# Antibody Fv mutations against the RNA-binding protein KhpA

Target, KhpA (Terrabacteria group): MAINYDVLIKNMVTPLVLHPEDVLVKTLADDGNELAIQVLVHEDDLGRVIGKGGKIASAIRTIVYAGASKEGKHVRIDIDAF

Starting Fv (chains H: and L:, numbered sequentially; target residues are unprefixed): VH: EVKLVESGGGLGQPGGSLRLSCATSGFKYGGLDDNWARQPPGKALEWLGFILKIWGIETTEYSASVKGRFTISRDNSQGILYLQMNTLRAEDSATYYCARDWFDYREYWGQGTSVTVSS VL: DVLMTQTPLSLPVSLGDQASISCRFSQSLLYKYPPPFLEWYLQKSGQSPKLLIYKISSRASGVPDRFSGSGSGTDFTLKISRVEAEDLGVYYCFQGLDDRFTFGGGTKLEIK

Predicted structure:
């Protein structure tokens, strides 16, 4: 059963932000083995999603990379603000 | 009133163990990101590790100096943060602090508890 | 591993002087997805550390505007535009990269 990474990441980020309507997750590149995904949030929410020392962004990656490893994929996640 | 209070410090022996506690109170929400740090007498602060729990997943990380010897845990129902210190060394002698990071970049530190490891 | 160097170790000043404290890293803190995490702390004698600056340049609640942080890449600076007696103590830079956090060696701000 394939993981929908856009939905997974959006579901992880949305509860953390003040502006859930501005959360955008999109796949920038997908060659079957490697995925590049961009996460965009409201500028006031970037700090919430990144976390102190990048801890929350790192936690997001840990979860996503565990799922990706089971599918033999490498995922790169870029988190930025509009 | 928000407060963090460390306890459990004292004398330890090399190769022995100590468990430090950090009681938290006055927080409107449970802890998200809790940390331990230490400061040997007359020396710089040293970060030791954190415990982070979100989405039902608990993540810990440790500095190289203590990884494998120290363990951070947390009882969220009681609001107590723990540092289990095993295989103590003389260089572990320090004042130990707990700290909690809040969502709005507010940060809270305890007063510290002293640990002395005799050689 | 990222090597972190804080300078100077001791900074003697007169009240009213401008003070500048540097934190330098062996690798760039420019990370692709978050801005680099960098904070500045003040620890007064007998007290716990207190956060002054977060996210390189943002002042924590209650911190006077005479404190400013700046920098990018490998080089970061805390400036105090007019040192007051309450500013004396030991300053630390603090950074996190890949869930590893490190304090600088400290800078003691003291009266000449």
């Amino acid at each position: 059963m394939a993981i929908n990474y856009d939905v997974l990441i959006k579901n992880m980020v949305t509860p953390l932000v003040l502006h859930p309507e501005d959360v955008l997750v999109k796949t920038l590149a997908d060659d079957g083995n490697e995925l590049a995904i961009q996460v965009l949030v409201h500028e006031d929410d970037l700090g919430r999603v990144i976390g102190k020392g990048g801890k929350i962004a790192s936690a997001i990656r840990t979860i996503v990379y565990a799922g990706a490893s089971k599918e033999g994929k490498h995922v790169r996640i870029d988190i930025d603000a509009f | 009133e928000v407060k963090l209070v460390e306890s459990g410090g004292g004398l330890g022996q090399p190769g022995g163990s100590l468990r430090l506690s950090c009681a938290t109170s006055g927080f409107k929400y449970g802890g998200l990101d809790d940390n331990w740090a230490r400061q040997p007498p007359g020396k710089a602060l040293e970060w030791l590790g954190f415990i982070l729990k979100i989405w039902g997943i608990e993540t810990t990380e440790y500095s190289a100096s203590v990884k494998g010897r120290f363990t951070i845990s947390r009882d969220n129902s009681q609001g107590i943060l723990y540092l289990q210190m095993n295989t103590l060394r003389a260089e572990d002698s320090a004042t130990y602090y707990c700290a909690r990071d809040w969502f709005d970049y507010r940060e809270y530190w305890g007063q510290g508890t002293s640990v002395t490891v005799s050689s | 591993d990222v090597l972190m160097t804080q300078t100077p170790l001791s900074l003697p000043v007169s009240l009213g002087d401008q003070a500048s404290i540097s934190c330098r890293f062996s690798q760039s803190l420019l990370y692709k997805y978050p801005p680099p995490f960098l904070e500045w702390y003040l620890q007064k004698s007998g007290q716990s550390p207190k956060l002054l600056i977060y996210k390189i340049s943002s002042r924590a609640s209650g911190v006077p505007d005479r404190f400013s942080g700046s920098g990018s890449g490998t080089d970061f600076t805390l400036k105090i535009s007019r040192v007051e007696a309450e500013d004396l103590g030991v300053y630390y830079c603090f950074q996190g990269l890949d869930d590893r956090f490190t304090f600088g060696g400290g800078t003691k701000l003291e009266i000449k």

Nothing was measured in the laboratory; all structures and outcomes were computed.

## Trial 1

Once H:F50->Q, H:D101->Q and L:Y33->V were in the sequence, predicted affinity was lower. H:F50 had packed against K55, H:D101 had formed salt bridges with K52 and K55, and L:Y33 had hydrogen-bonded to R61. No reliable pose emerged, but losing an acid between two lysines may have contributed. The starting Fv remained the working design.

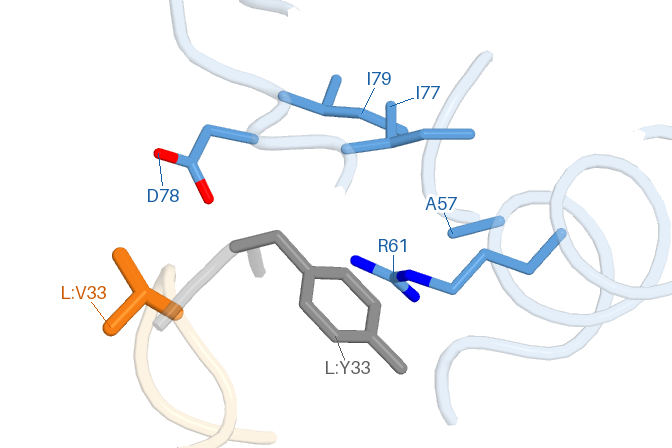
L:Y33->V overlaid on the earlier pose near R61 and I79, with the old side chain gray, the new orange and target residues blue. Only one of the repeated predictions is pictured each time, with dashes for its possible hydrogen bonds; the text goes by what most predictions agree on, which may be fewer bonds.

## Trial 2

When H:I57->E, H:D101->N and H:Y105->F were introduced, predicted binding weakened. The mutations put a charge where H:I57 had touched nonpolar I63, again neutralized H:D101, and removed the hydroxyl from H:Y105, which had hydrogen-bonded to the G47 backbone. The pose was uncertain, and the set was discarded.

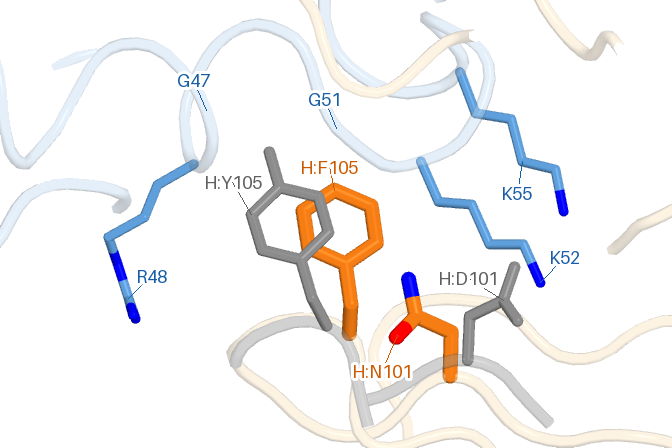
H:Y105->F and H:D101->N with G47, K52 and K55.

## Trial 3

When H:Y29->P, H:W55->Y and L:G96->Y were applied, predicted binding went up. In CDR-H2, H:W55 had contacted M12, A59, I60 and I63; the tyrosine lay against L8, N11 and M12, while H:I54 gained I60 and I63. In CDR-L3, L:Y96 packed against G53, which the glycine had only grazed. H:29 made no lasting contact. Repacking at either site could have helped, and all three mutations entered the working design.

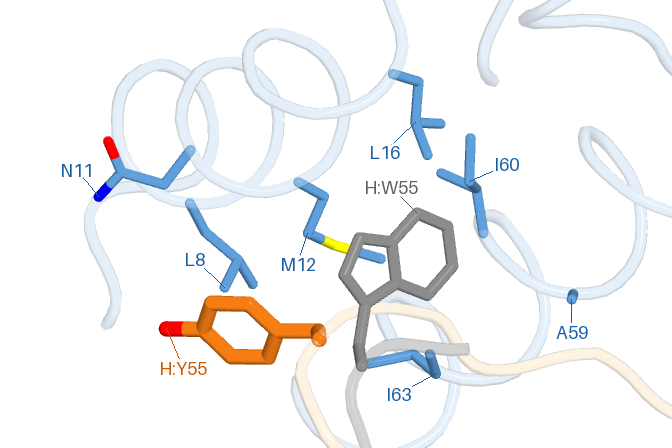
H:W55->Y with N11, M12, I60 and I63.

## Trial 4

Grafting H:I54->L, H:F103->H and L:Y33->F onto the working design loosened its predicted grip. H:I54 had fitted against M12, I60 and I63, H:F103 had rested on R48, and L:Y33 had only brushed R61. Altered branching at H:54 or added polarity at H:103 might have mattered, but no dependable pose was obtained. None was kept.

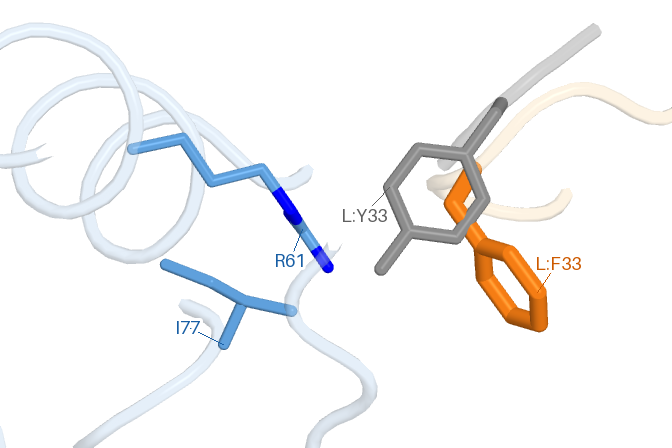
L:Y33->F overlaid on the earlier pose beside R61 and I77.

## Trial 5

The modelled interface after H:F50->I, H:Y55->W and H:F103->W was plausibly far less stable. The replaced rings had contacted K55, the L8/N11/M12 surface and R48, respectively. The variant could not be placed reliably and was dropped. Tryptophan had fitted at H:55 in the starting design, so its bulk alone was an unconvincing explanation.

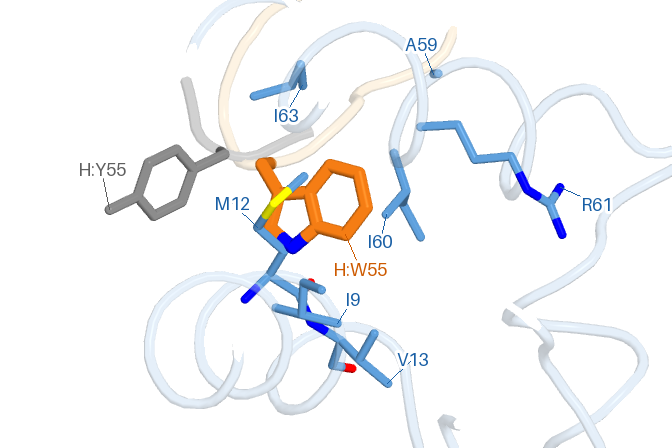
H:Y55->W overlaid on the earlier pose near M12, I60 and I63.

## Trial 6

With H:I54->V, H:F103->V and L:F94->R in the sequence, expected affinity was lower. The valines shortened side chains that had reached M12, I60 and I63 (H:54) and R48 (H:103). L:F94 had packed against K52, where arginine could have been repelled. The pose was unresolved, and the working design stood.

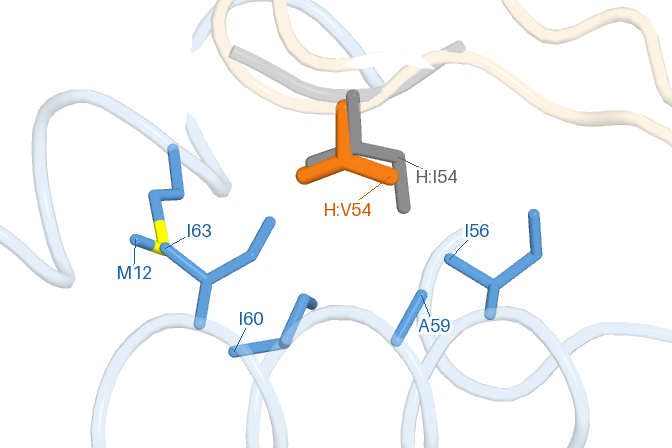
H:I54->V with M12, I60 and I63.

## Trial 7

Introducing H:F103->Y, L:F37->I and L:E39->Q weakened predicted binding. H:F103 had touched R48, L:F37 had covered loop residues K52 and G53, and L:E39 had formed a salt bridge with K52. Although the pose was uncertain, removing both a ring and a countercharge from this lysine was a plausible cost. The set was rejected.

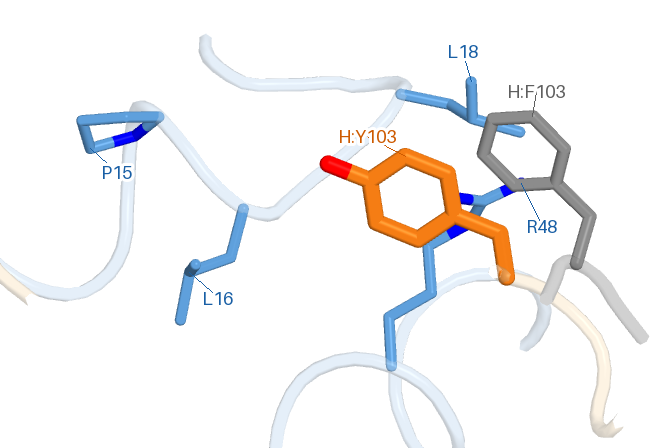
H:F103->Y with L16 and R48.

## Trial 8

Applying H:Y55->F, L:P34->L and L:P36->L raised predicted binding, and the pose shifted. Lacking a hydroxyl, H:F55 occupied the nonpolar helical patch of M12, A59, I60 and I63, while H:I54 gave up I60 and I63. Neither CDR-L1 proline had made steady contact; L:L36 now reached G47 and I50, though L:L34 stayed clear.

L:K32 gained a salt bridge with D80, and L:Y33 a hydrogen bond to the I79 backbone. Removing the prolines may have let the loop reach this strand. All three mutations were carried forward.

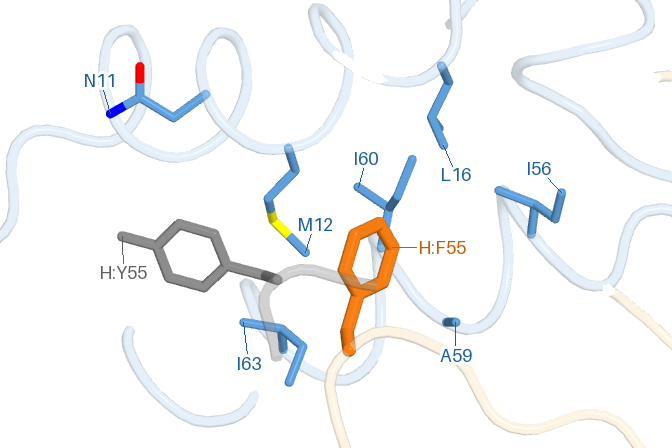
H:Y55->F with M12, A59, I60 and I63.

## Trial 9

Grafting L:Y33->R, L:F37->M and L:F101->W onto the working design greatly loosened its predicted grip. L:Y33 had contacted I50 and I79, and the two phenylalanines had both packed against K52 and G53. No trustworthy pose resulted. Changing three neighboring aromatic contacts at once may have spoiled the fit, and none of the mutations was retained.

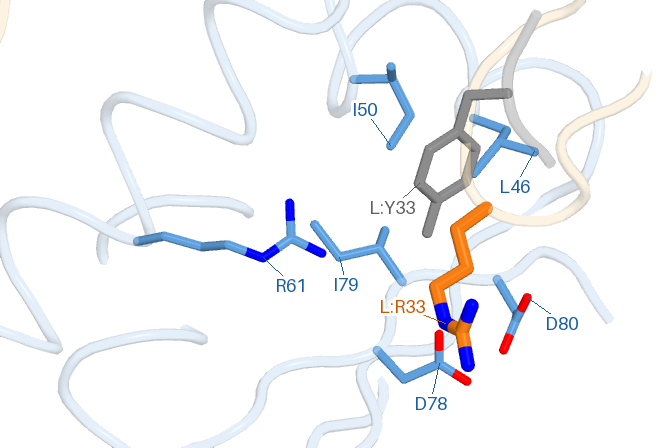
L:Y33->R overlaid on the earlier pose near I50, I79 and D80.

## Trial 10

After H:L32->Y, L:Y31->R and L:Y33->S, the modelled interface was plausibly less stable. Serine lost the packing and backbone hydrogen bond at I79 and scarcely reached I50. L:R31 lost a marginal contact with G54, and H:32 stayed off the target. L:L36 and L:F37 also left I50, and the L:K32–D80 salt bridge broke. These losses apparently outweighed new contacts elsewhere, and the variant was set aside.

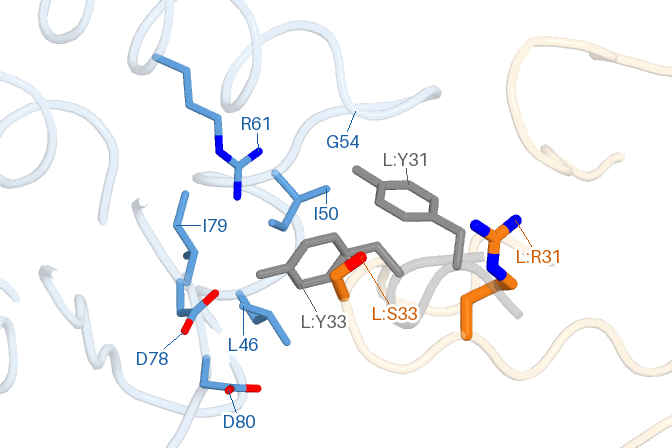
L:Y33->S and L:Y31->R with I50, G54, I79 and D80.

## Trial 11

Once H:G31->I, L:Y33->H and L:A60->S were present, predicted affinity was higher. L:H33 only grazed D80, but L:Y31 took over the hydrogen bond to the I79 backbone and packed against L46 and I50. H:I31 brushed L16, and L:60 remained out of contact. The L:K32–D80 salt bridge was lost here too. Comparison with trial 10 suggested that a tyrosine at this site mattered more than which position supplied it. This became the working design.

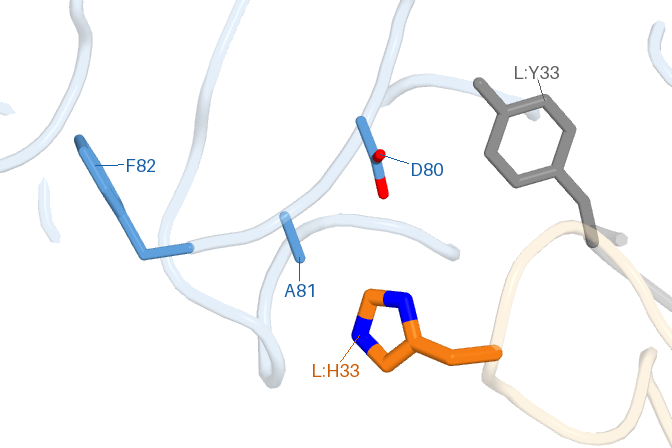
L:Y33->H near D80 and F82, with the old binder overlaid on the new pose.

## Trial 12

When H:Y105->W, L:L34->I and L:K55->R were introduced, predicted binding weakened. H:W105 packed against K52, which the tyrosine had barely reached. L:I34 added E43 to the existing L46 contact, and L:R55 turned a glancing contact with D44 into a backbone hydrogen bond. These gains did not explain the decline. The mutations were discarded.

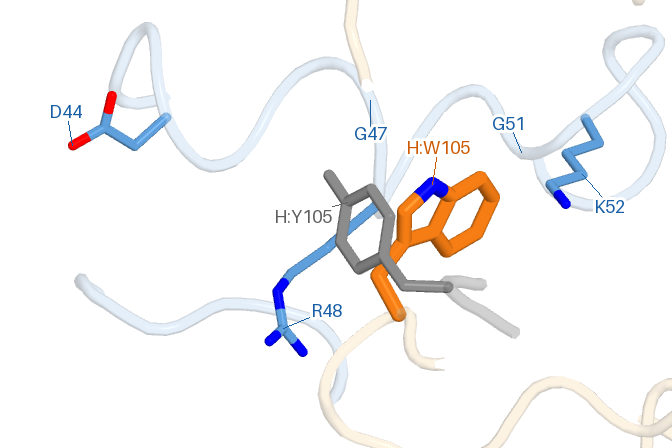
H:Y105->W with G47, R48 and K52.

## Trial 13

When H:L52->W, L:H33->W and L:Y96->S were applied, predicted binding fell sharply. H:W52 added I56 to its K55 contact, and L:S96 preserved the tyrosine's contacts with K52 and G53. L:W33 moved onto L46, while L:Y31 lost L46, I50 and its hydrogen bond to I79. The large indole may have displaced that tyrosine, a loss that the restored L:K32–D80 salt bridge apparently could not offset. The working design was unchanged.

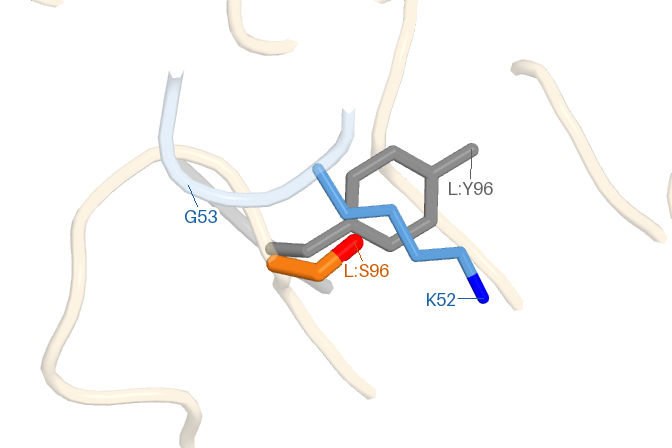
L:Y96->S with K52 and G53.

## Trial 14

Grafting H:F103->L and L:Y96->S onto the working design improved its predicted grip. Leucine kept the phenylalanine's contacts with L16 and R48. Serine again preserved packing against K52 and the hydrogen bond to G53, a bond between backbones that needed no ring. L:F37 regained K52, perhaps because there was more room. The result also pointed toward the tryptophans as the problem in trial 13. Both mutations were kept.

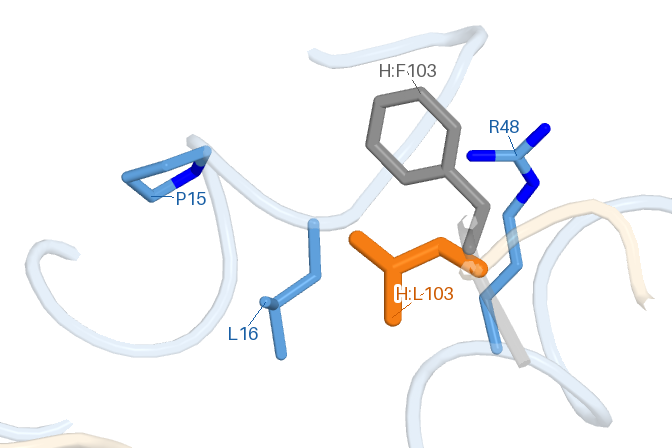
H:F103->L with L16 and R48.

## Trial 15

The modelled interface after L:I56->A, L:D98->T and L:D99->K was plausibly more stable. L:98 barely reached G53 before or after, and the other two positions made no steady contact. H:L103 lost its packing against R48, and L:L34 left L46. The contacts offered no explanation for the gain. All three mutations were retained.

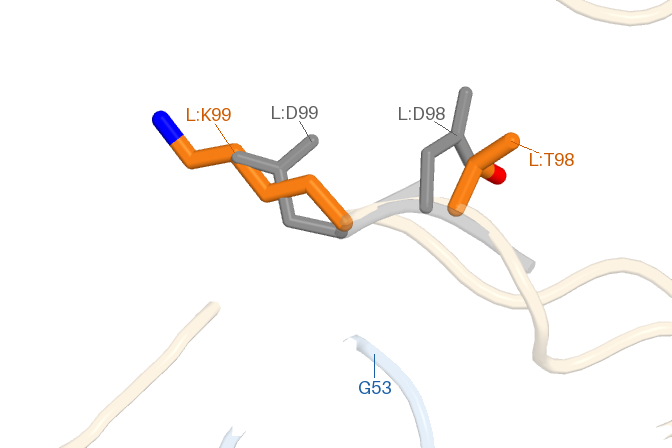
L:D98->T and L:D99->K with G53.

## Final design and target preferences

Trial 15 gave the best design, with a confidently modelled interface and predicted binding far better than at the start.

Final sequence: VH: EVKLVESGGGLGQPGGSLRLSCATSGFKPGILDDNWARQPPGKALEWLGFILKIFGIETTEYSASVKGRFTISRDNSQGILYLQMNTLRAEDSATYYCARDWLDYREYWGQGTSVTVSS VL: DVLMTQTPLSLPVSLGDQASISCRFSQSLLYKHLPLFLEWYLQKSGQSPKLLIYKASSRSSGVPDRFSGSGSGTDFTLKISRVEAEDLGVYYCFQSLTKRFTFGGGTKLEIK

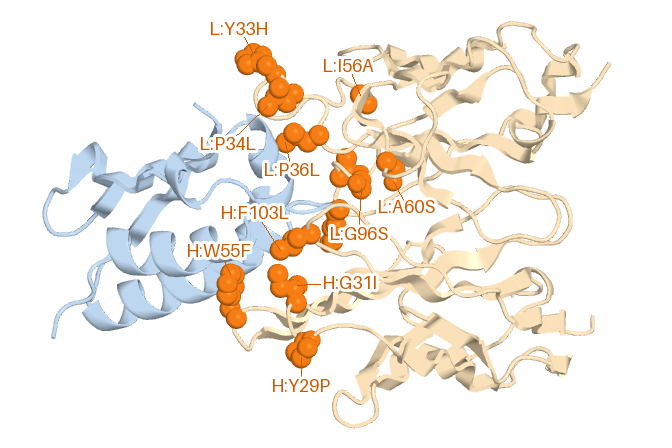
The final complex, with the target pale blue, the binder pale orange and side chains that differ from the start as orange spheres.

Because mutations came in groups, the preferences of individual positions remained inferences. The predictions favored nonpolar CDR-H2 side chains on the target's helices: H:F55 on M12, A59, I60 and I63, flanked by H:L52, H:I54 and H:I57. Leucine sufficed at H:103 against L16.

The lysines were best served by countercharges and packing together. H:D101, H:E107 and L:E39 paired with K52, and H:D33 with K55. L:F37 and L:F101 packed against the K52 loop, and H:F50 against K55. A small residue at L:96 was enough for the backbone bond to G53.

At L46, I50 and the adjoining strand, the predictions favored a tyrosine able to hydrogen-bond to the I79 backbone, ultimately L:Y31, with L:L36 alongside and L:K32 paired with D78. They argued against neutralizing the acids around K52, replacing the phenylalanines on its loop, crowding out the CDR-L1 tyrosine, or adding tryptophan merely to gain contacts.